Mutations in an antibody Fv against a Streptomyces PqqD family protein

The target is a PqqD family protein from Streptomyces, possibly a single domain of it: MIRVQATSVAERRLDVRVRNVRGVIRIAVVTEAFDLSETAAFIWRRIDPTLTAADLGAQLAAEYDVPLDEAVADTVEILQEWAVHGAIEITEPS

The starting Fv, numbered sequentially along each chain: VH: QVQLVQSGAEVKKPGASVKVSCKASGYTFTKYNISWVRQAPGQGLEWMGVILIKFGSFYAQKLQGRVTMTTDTSTSTAYMELRSLRSDDTAVYYCARSKGGIMDVWGQGTTVTVSS VL: DIQMTQSPSSLSASVGDRVTITCRASEDISNYLSWYQQKPGKAPKLLIYAADSLQTGVPSRFSGSGSGTDFTLTISSLQPEDFATYYCQQNDDRLTFGQGTKLEIK

All structures and binding changes described here are computed predictions, not measurements.

1. When introduced into the starting design, heavy F58L + light D93Y is predicted to impair binding. Heavy Phe58, in CDR-H2, rests against target Phe34, Trp82 and His85, while light Asp93, in CDR-L3, forms a salt bridge with target Arg13. The pair removes both an aromatic ring and a complementary charge. The variant cannot be placed reliably, and either mutation could be responsible. The starting design remains the working design.

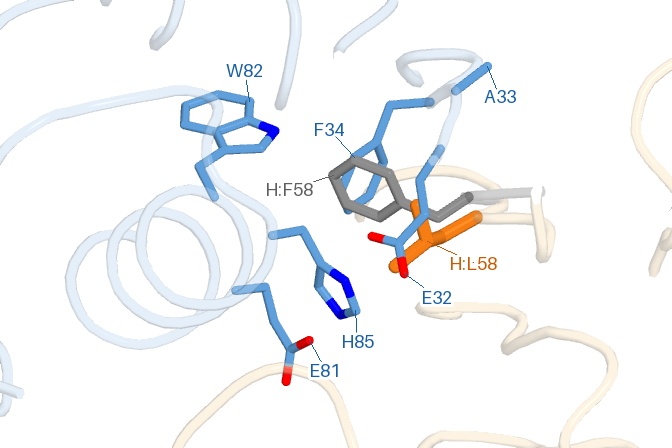
Heavy F58L near target Phe34, Trp82 and His85, with the old side chain gray, the new one orange and target residues blue. Here and below, any dashes link polar atoms that lie close in one sampled model; the description keeps to bonds found in a majority of the models.

2. If we introduce light Y32R + D93K, we see much looser predicted binding. Light Tyr32, in CDR-L1, lies against target Met1 and hydrogen-bonds to its backbone. The mutations replace this ring with a flexible cation and reverse the charge facing target Arg13. Repulsion is plausible, but no dependable pose emerges and the two effects cannot be separated. Both are discarded.

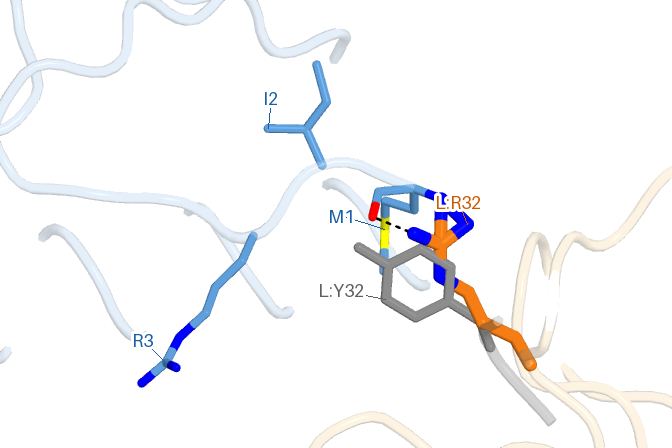
Light Y32R beside target Met1, Ile2 and Arg3.

3. Light D93R alone, set against the working design, gives far weaker predicted binding. An arginine cannot replace the aspartate as a salt-bridge partner for target Arg13, and would probably repel it. The binding geometry is uncertain, but this one mutation suffices for a large loss and is set aside.

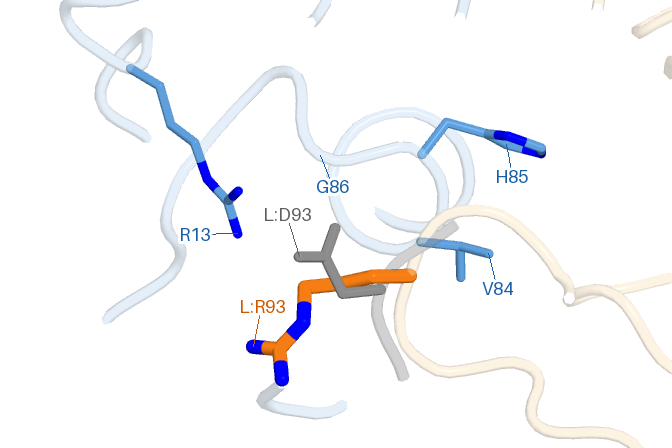
Light D93R, laid onto the earlier design's pose, near target Arg13, Val84, His85 and Gly86.

4. The heavy F55Y + F58L variant is predicted to bind less tightly than the working design. Heavy Phe55, in CDR-H2, pairs backbone to backbone with target Ser37 and nestles among the helical residues Ala40, Asp74, Glu77 and Ile78. An added hydroxyl might crowd that site, while leucine at heavy 58 might cover the target's aromatic patch less well. With no reliable pose, neither explanation can be singled out. Neither mutation is kept.

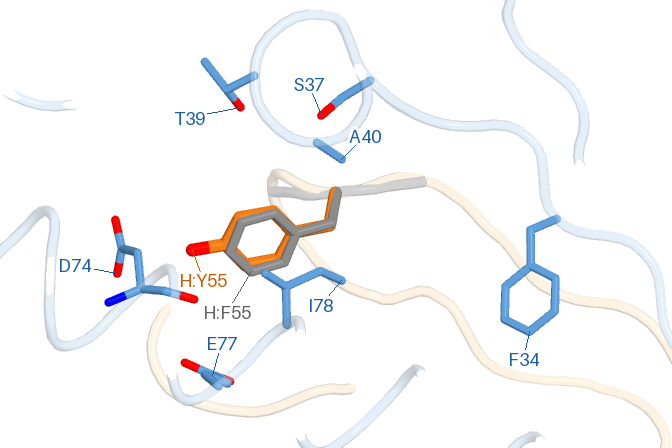
Heavy F55Y among target Phe34, Ser37, Ala40, Asp74, Glu77 and Ile78.

5. When light Y32F is applied, predicted binding stays about the same. Phenylalanine gives up the hydrogen bond to the backbone of target Met1 but still lies against that residue. The hydroxyl therefore appears dispensable here, with the ring providing the useful contact. The working design retains tyrosine.

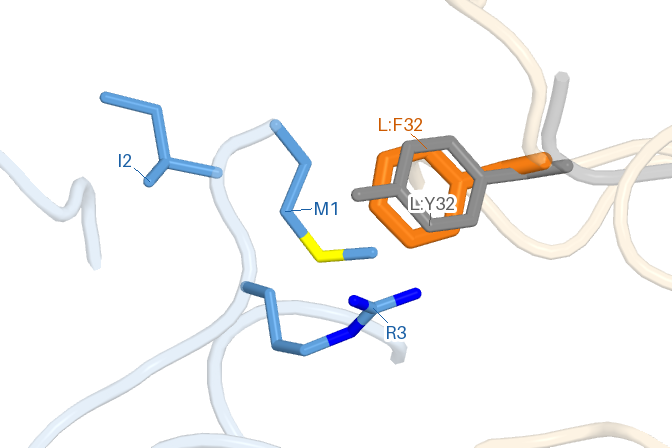
Light Y32F beside target Met1, Ile2 and Arg3.

6. The heavy G101E variant is dropped, as it is predicted to bind far worse. Heavy Gly101, in CDR-H3, only grazes target Glu81 and Val84. Glutamate adds bulk where there was no side chain and brings a negative charge near an acidic residue. Crowding, repulsion or an altered loop shape could each contribute, though the modelled complex is too uncertain to distinguish them.

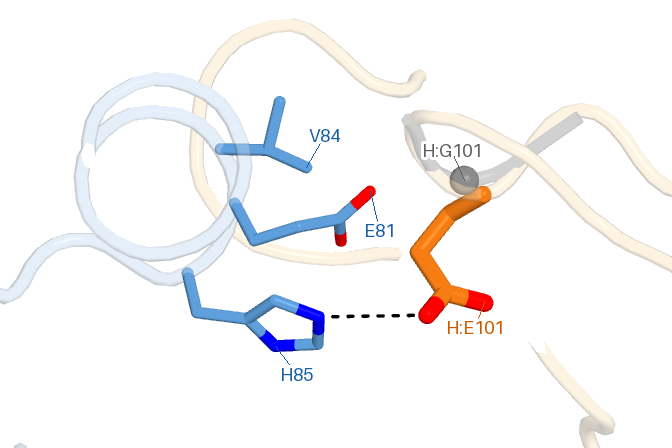
Heavy G101E near target Glu81, Val84 and His85.

7. Introduced into the working design, heavy K99P impairs predicted binding. Heavy Lys99, also in CDR-H3, has only marginal contact with target Glu77 and Glu81. Proline removes a positive charge near these acids and restricts the backbone next to heavy Gly100, which hydrogen-bonds to Glu81. Either effect may matter, but there is no trustworthy pose to consult. Lysine stays.

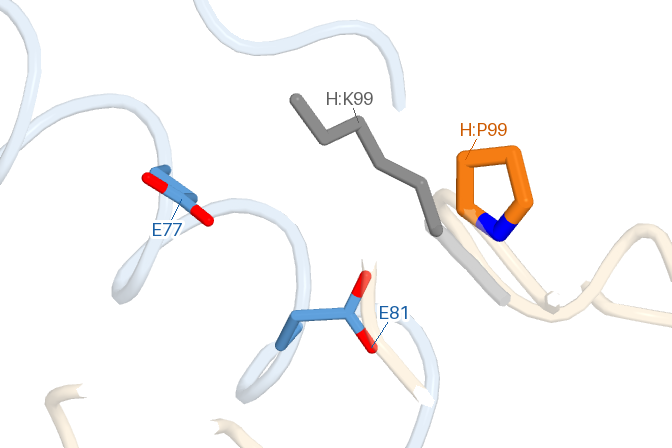
Heavy K99P near target Glu77 and Glu81.

8. If we introduce heavy S57K, we see tighter predicted binding. Before and after, this CDR-H2 position makes a backbone-to-backbone hydrogen bond with Asp35 on a target strand. Although lysine is opposite in charge to that aspartate, no salt bridge appears, and the unchanged contacts leave the gain unexplained. Heavy S57K enters the working design.

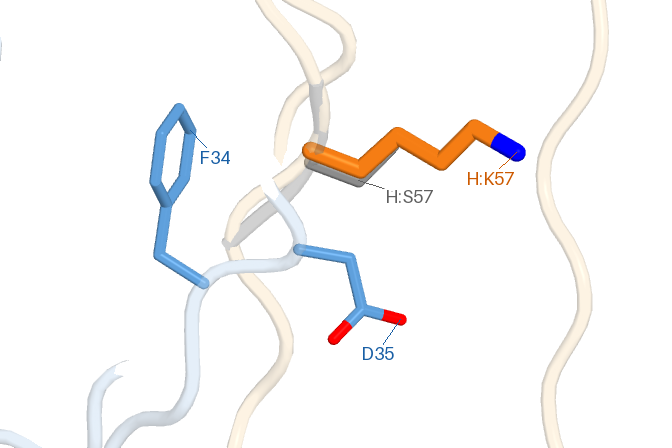
Heavy S57K beside target Phe34 and Asp35.

9. Light D92Y, compared with the working design, yields stronger predicted binding. Light Asp92, in CDR-L3, touched target Met1 and hydrogen-bonded to its backbone. Tyr92 instead uses its own backbone to bond with target Arg3, as does light Asn91. Light Tyr32 loses its hydrogen bond to Met1 and gains contact with Arg3. The benefit seems to come from this rearrangement around the target's N-terminus, more than from any direct contact of the new ring. The mutation is carried forward.

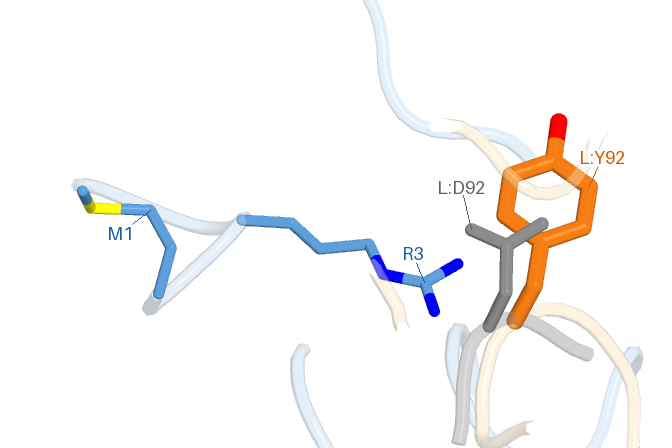
Light D92Y beside target Met1 and Arg3.

10. The heavy G100K variant is expected to bind less tightly than the working design. Lysine preserves the backbone hydrogen bond to target Glu81 and reaches Met1 and Gln80, while heavy Lys54 gains a salt bridge with target Glu77. However, light Tyr32, Asn91 and Tyr92 all lose their hold on target Arg3, and light Arg94 comes close to the like-charged target Arg13. The long side chain may displace the target's N-terminus at a cost greater than its gains. It is not adopted.

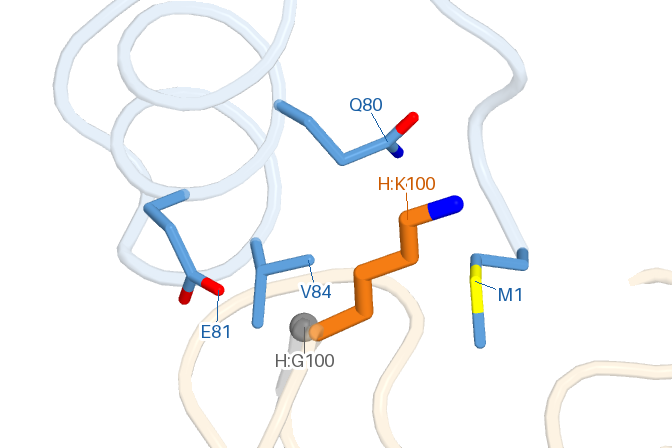
Heavy G100K among target Met1, Gln80, Glu81 and Val84.

11. When heavy G100S + light Y92H is applied, predicted binding strengthens. Heavy Ser100 keeps the backbone bond to target Glu81 and adds a hydrogen bond to Gln80 on the same helix. Light His92 keeps the backbone bond to target Arg3. A small hydroxyl side chain seems able to reach the helix without disturbing the N-terminus, although the gain cannot be assigned to either mutation alone. Both join heavy S57K in the working design.

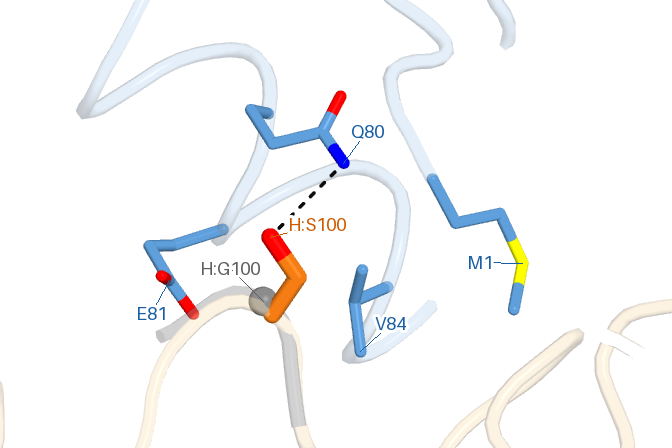
Heavy G100S among target Met1, Gln80, Glu81 and Val84.

12. The light D93R variant of this updated design is dropped, with far worse predicted binding. This time the contacts can be examined: the salt bridge with target Arg13 is gone, and the new arginine lies against target Gly86. Light Arg94 gains a hydrogen bond to the backbone of target His85, which evidently does not compensate. The same large loss in two backgrounds suggests that Asp93 is an important anchor.

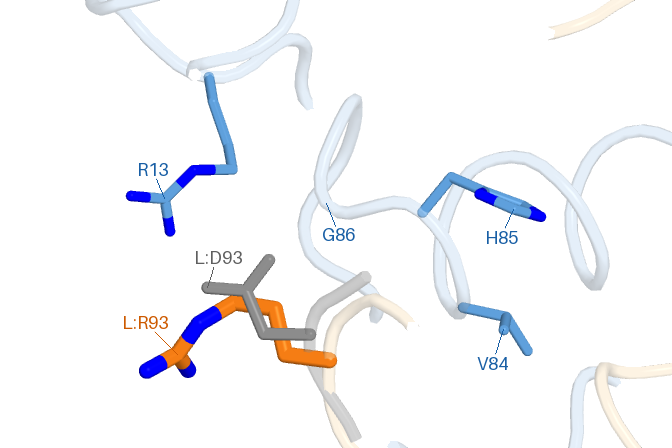
Light D93R near target Arg13, Val84, His85 and Gly86.

13. Introduced into the working design, light L33I has essentially no effect on predicted binding. Light Leu33, in CDR-L1, has no consistent contact with the target, and isoleucine merely brushes target Met1. An exchange of similar hydrophobic side chains away from the main contacts would be expected to matter little. Leucine is retained.

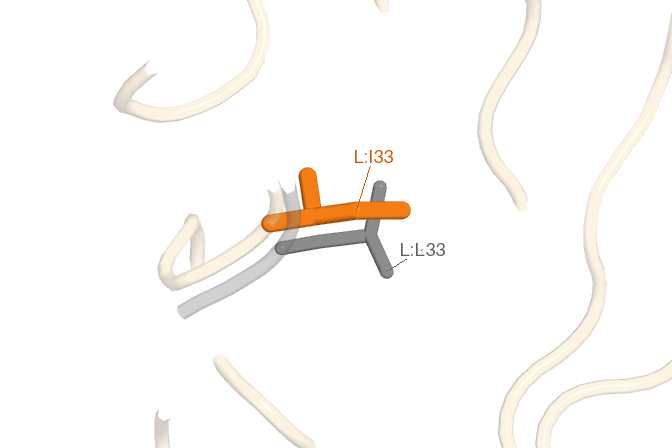
Light L33I, with no target residue close enough to be drawn.

14. If we introduce heavy G56T + light H92W, we see much looser predicted binding. Heavy Gly56 only skims target Phe34, Asp35 and Ser37, whereas threonine presses against Phe34. Light Trp92 keeps the backbone bond to target Arg3 and also lies against it. New contacts form elsewhere, including a salt bridge from heavy Lys54 to target Glu77, but Lys54 loses its backbone bond to target Ser37, heavy Phe55 leaves target Asp74, and heavy Trp47 leaves target Glu32. This suggests a shifted CDR-H2, perhaps from replacing its glycine, but the tryptophan cannot be excluded as a cause. Both are discarded.

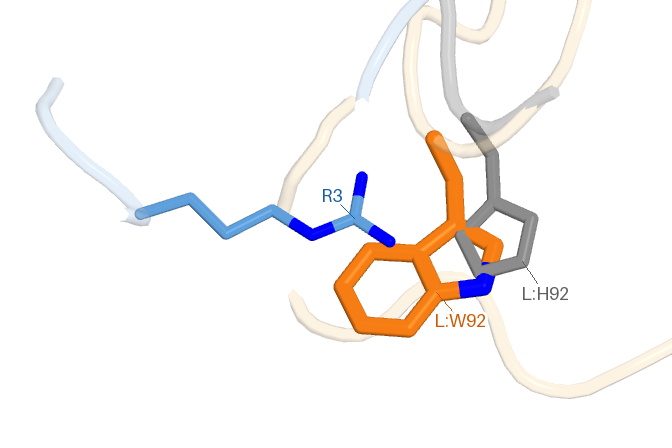
Light H92W beside target Arg3.

15. Heavy F58V, set against the working design, gives weaker predicted binding. Valine touches target Glu32, Phe34 and His85 but no longer reaches Trp82. Heavy Leu52 also loses target Phe34, heavy Ser100 loses its bond to target Gln80, and light Asn91 loses its bond to target Arg3. New polar contacts with target Met1 and Glu77 do not make up the difference. The aromatic patch appears to need a large ring, consistent with both designs containing F58L, so phenylalanine stays.

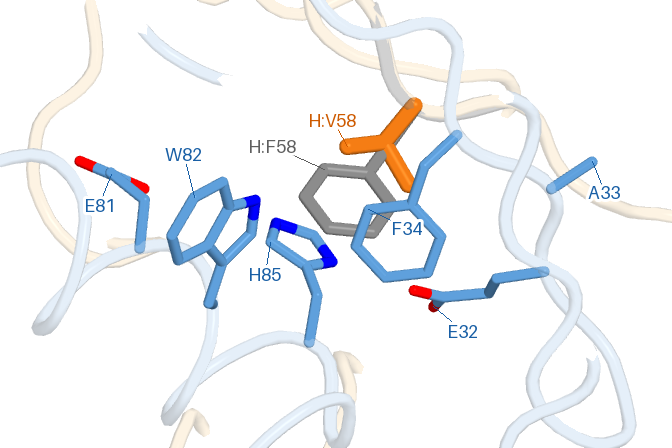
Heavy F58V near target Glu32, Phe34, Trp82 and His85.

16. The heavy K57L variant is predicted to bind about as tightly as the working design. The backbone pairing with target Asp35 persists, and light Arg94 moves near target Arg13 without evident cost. Since uncharged leucine does as well as lysine, positive charge is unlikely to explain the earlier gain over serine. A longer side chain may help, though the contacts do not show how. Lysine is retained.

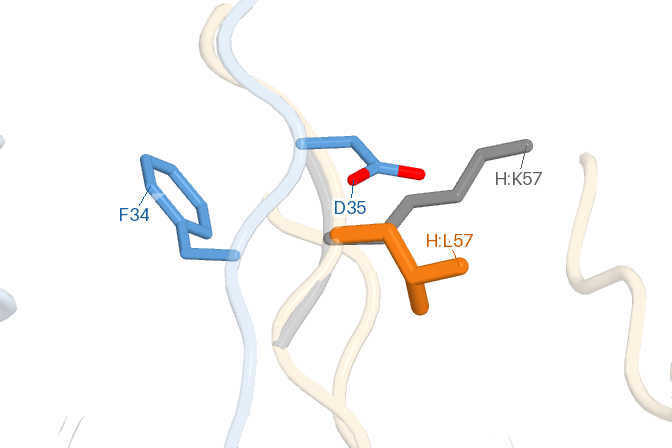
Heavy K57L beside target Phe34 and Asp35.

17. When heavy K57R + light D93E is applied, predicted binding weakens sharply. Both mutations conserve charge, and both the backbone pairing with target Asp35 and the salt bridge with target Arg13 survive. Yet heavy Ser100 loses its bond to target Gln80, and light Tyr32 and Asn91 release target Arg3, while light Tyr32 and His92 bond to the backbone of target Met1. The longer glutamate might reposition CDR-L3, but the arginine is not tested alone and may share responsibility. The working design is unchanged.

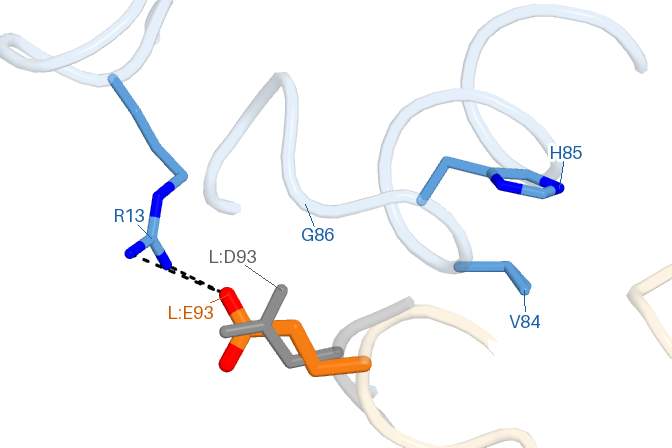
Light D93E near target Arg13, Val84, His85 and Gly86.

18. The light Y32I variant is dropped, as it is predicted to bind far worse. Light Tyr32 lies against both target Met1 and Arg3, whereas isoleucine reaches only Met1. The backbone bonds from light Asn91 and His92 to Arg3 disappear, as does the bond from heavy Ser100 to target Gln80. Given that phenylalanine was tolerated in the starting design, a flat aromatic ring seems to support this region in a way that a branched aliphatic side chain cannot.

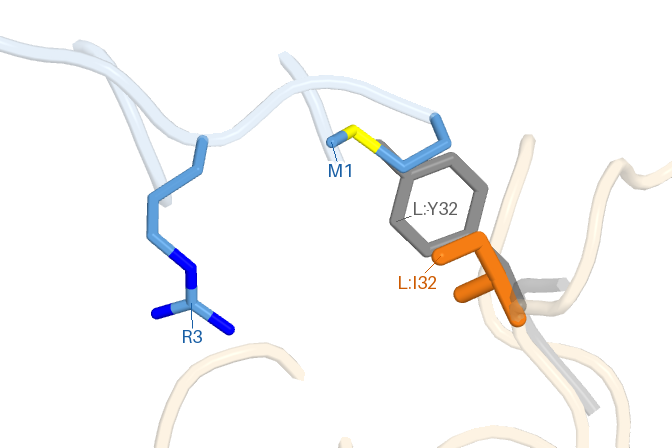
Light Y32I beside target Met1 and Arg3.

The best design overall is design 11, which differs from the start by heavy S57K + heavy G100S + light D92H. It is predicted to bind far better than the starting design, and its interface is modelled with moderate confidence.

Its sequence is: VH: QVQLVQSGAEVKKPGASVKVSCKASGYTFTKYNISWVRQAPGQGLEWMGVILIKFGKFYAQKLQGRVTMTTDTSTSTAYMELRSLRSDDTAVYYCARSKSGIMDVWGQGTTVTVSS VL: DIQMTQSPSSLSASVGDRVTITCRASEDISNYLSWYQQKPGKAPKLLIYAADSLQTGVPSRFSGSGSGTDFTLTISSLQPEDFATYYCQQNHDRLTFGQGTKLEIK

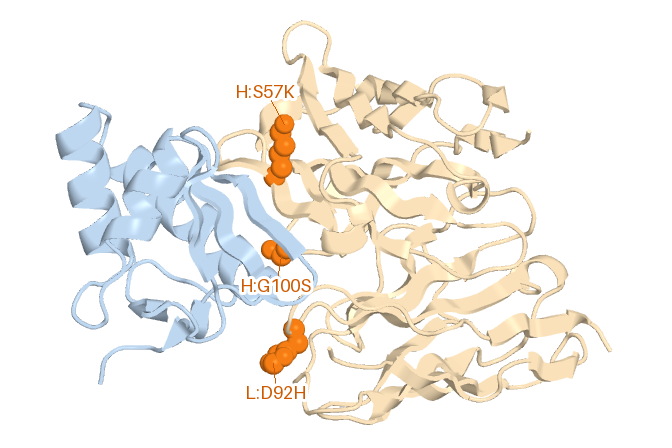
The whole final complex, with the target pale blue, the binder pale orange and the side chains that differ from the start as orange spheres.

For this target, the predictions favor a heavy chain that pairs its backbone with the stretch from target Thr31 to Ser37, through heavy Phe55, Lys57, Tyr59 and Gln61. Heavy 58 is best served by phenylalanine against target Phe34, Trp82 and His85, and heavy 57 by lysine or leucine in preference to serine. Along the target's helices, heavy Phe55 supplies packing, Lys54 pairs with Asp74, and Asn33 bonds to Glu81. The favored CDR-H3 keeps Lys99 and Gly101, with a small residue at heavy 100, where serine can bond to target Gln80.

On the light chain, the predictions favor aspartate at 93 opposite target Arg13, an aromatic ring at 32 against target Met1 and Arg3, and tyrosine or histidine at 92, with the backbone of 91 and 92 holding Arg3. Light Arg94 and Leu95 complete the contact around target His85, although neither is varied here.

The predictions weigh against a positive charge at light 93, isoleucine at light 32, valine at heavy 58, and proline, lysine and glutamate at heavy 99, 100 and 101, respectively. Heavy F55Y, G56T, K57R and F58L, and light Y32R, H92W, D93Y, D93K and D93E, appear only in unfavorable pairs, so their individual costs remain uncertain. Across these designs, an added contact or a conserved charge is a poor guide to predicted binding when neighboring contacts are lost.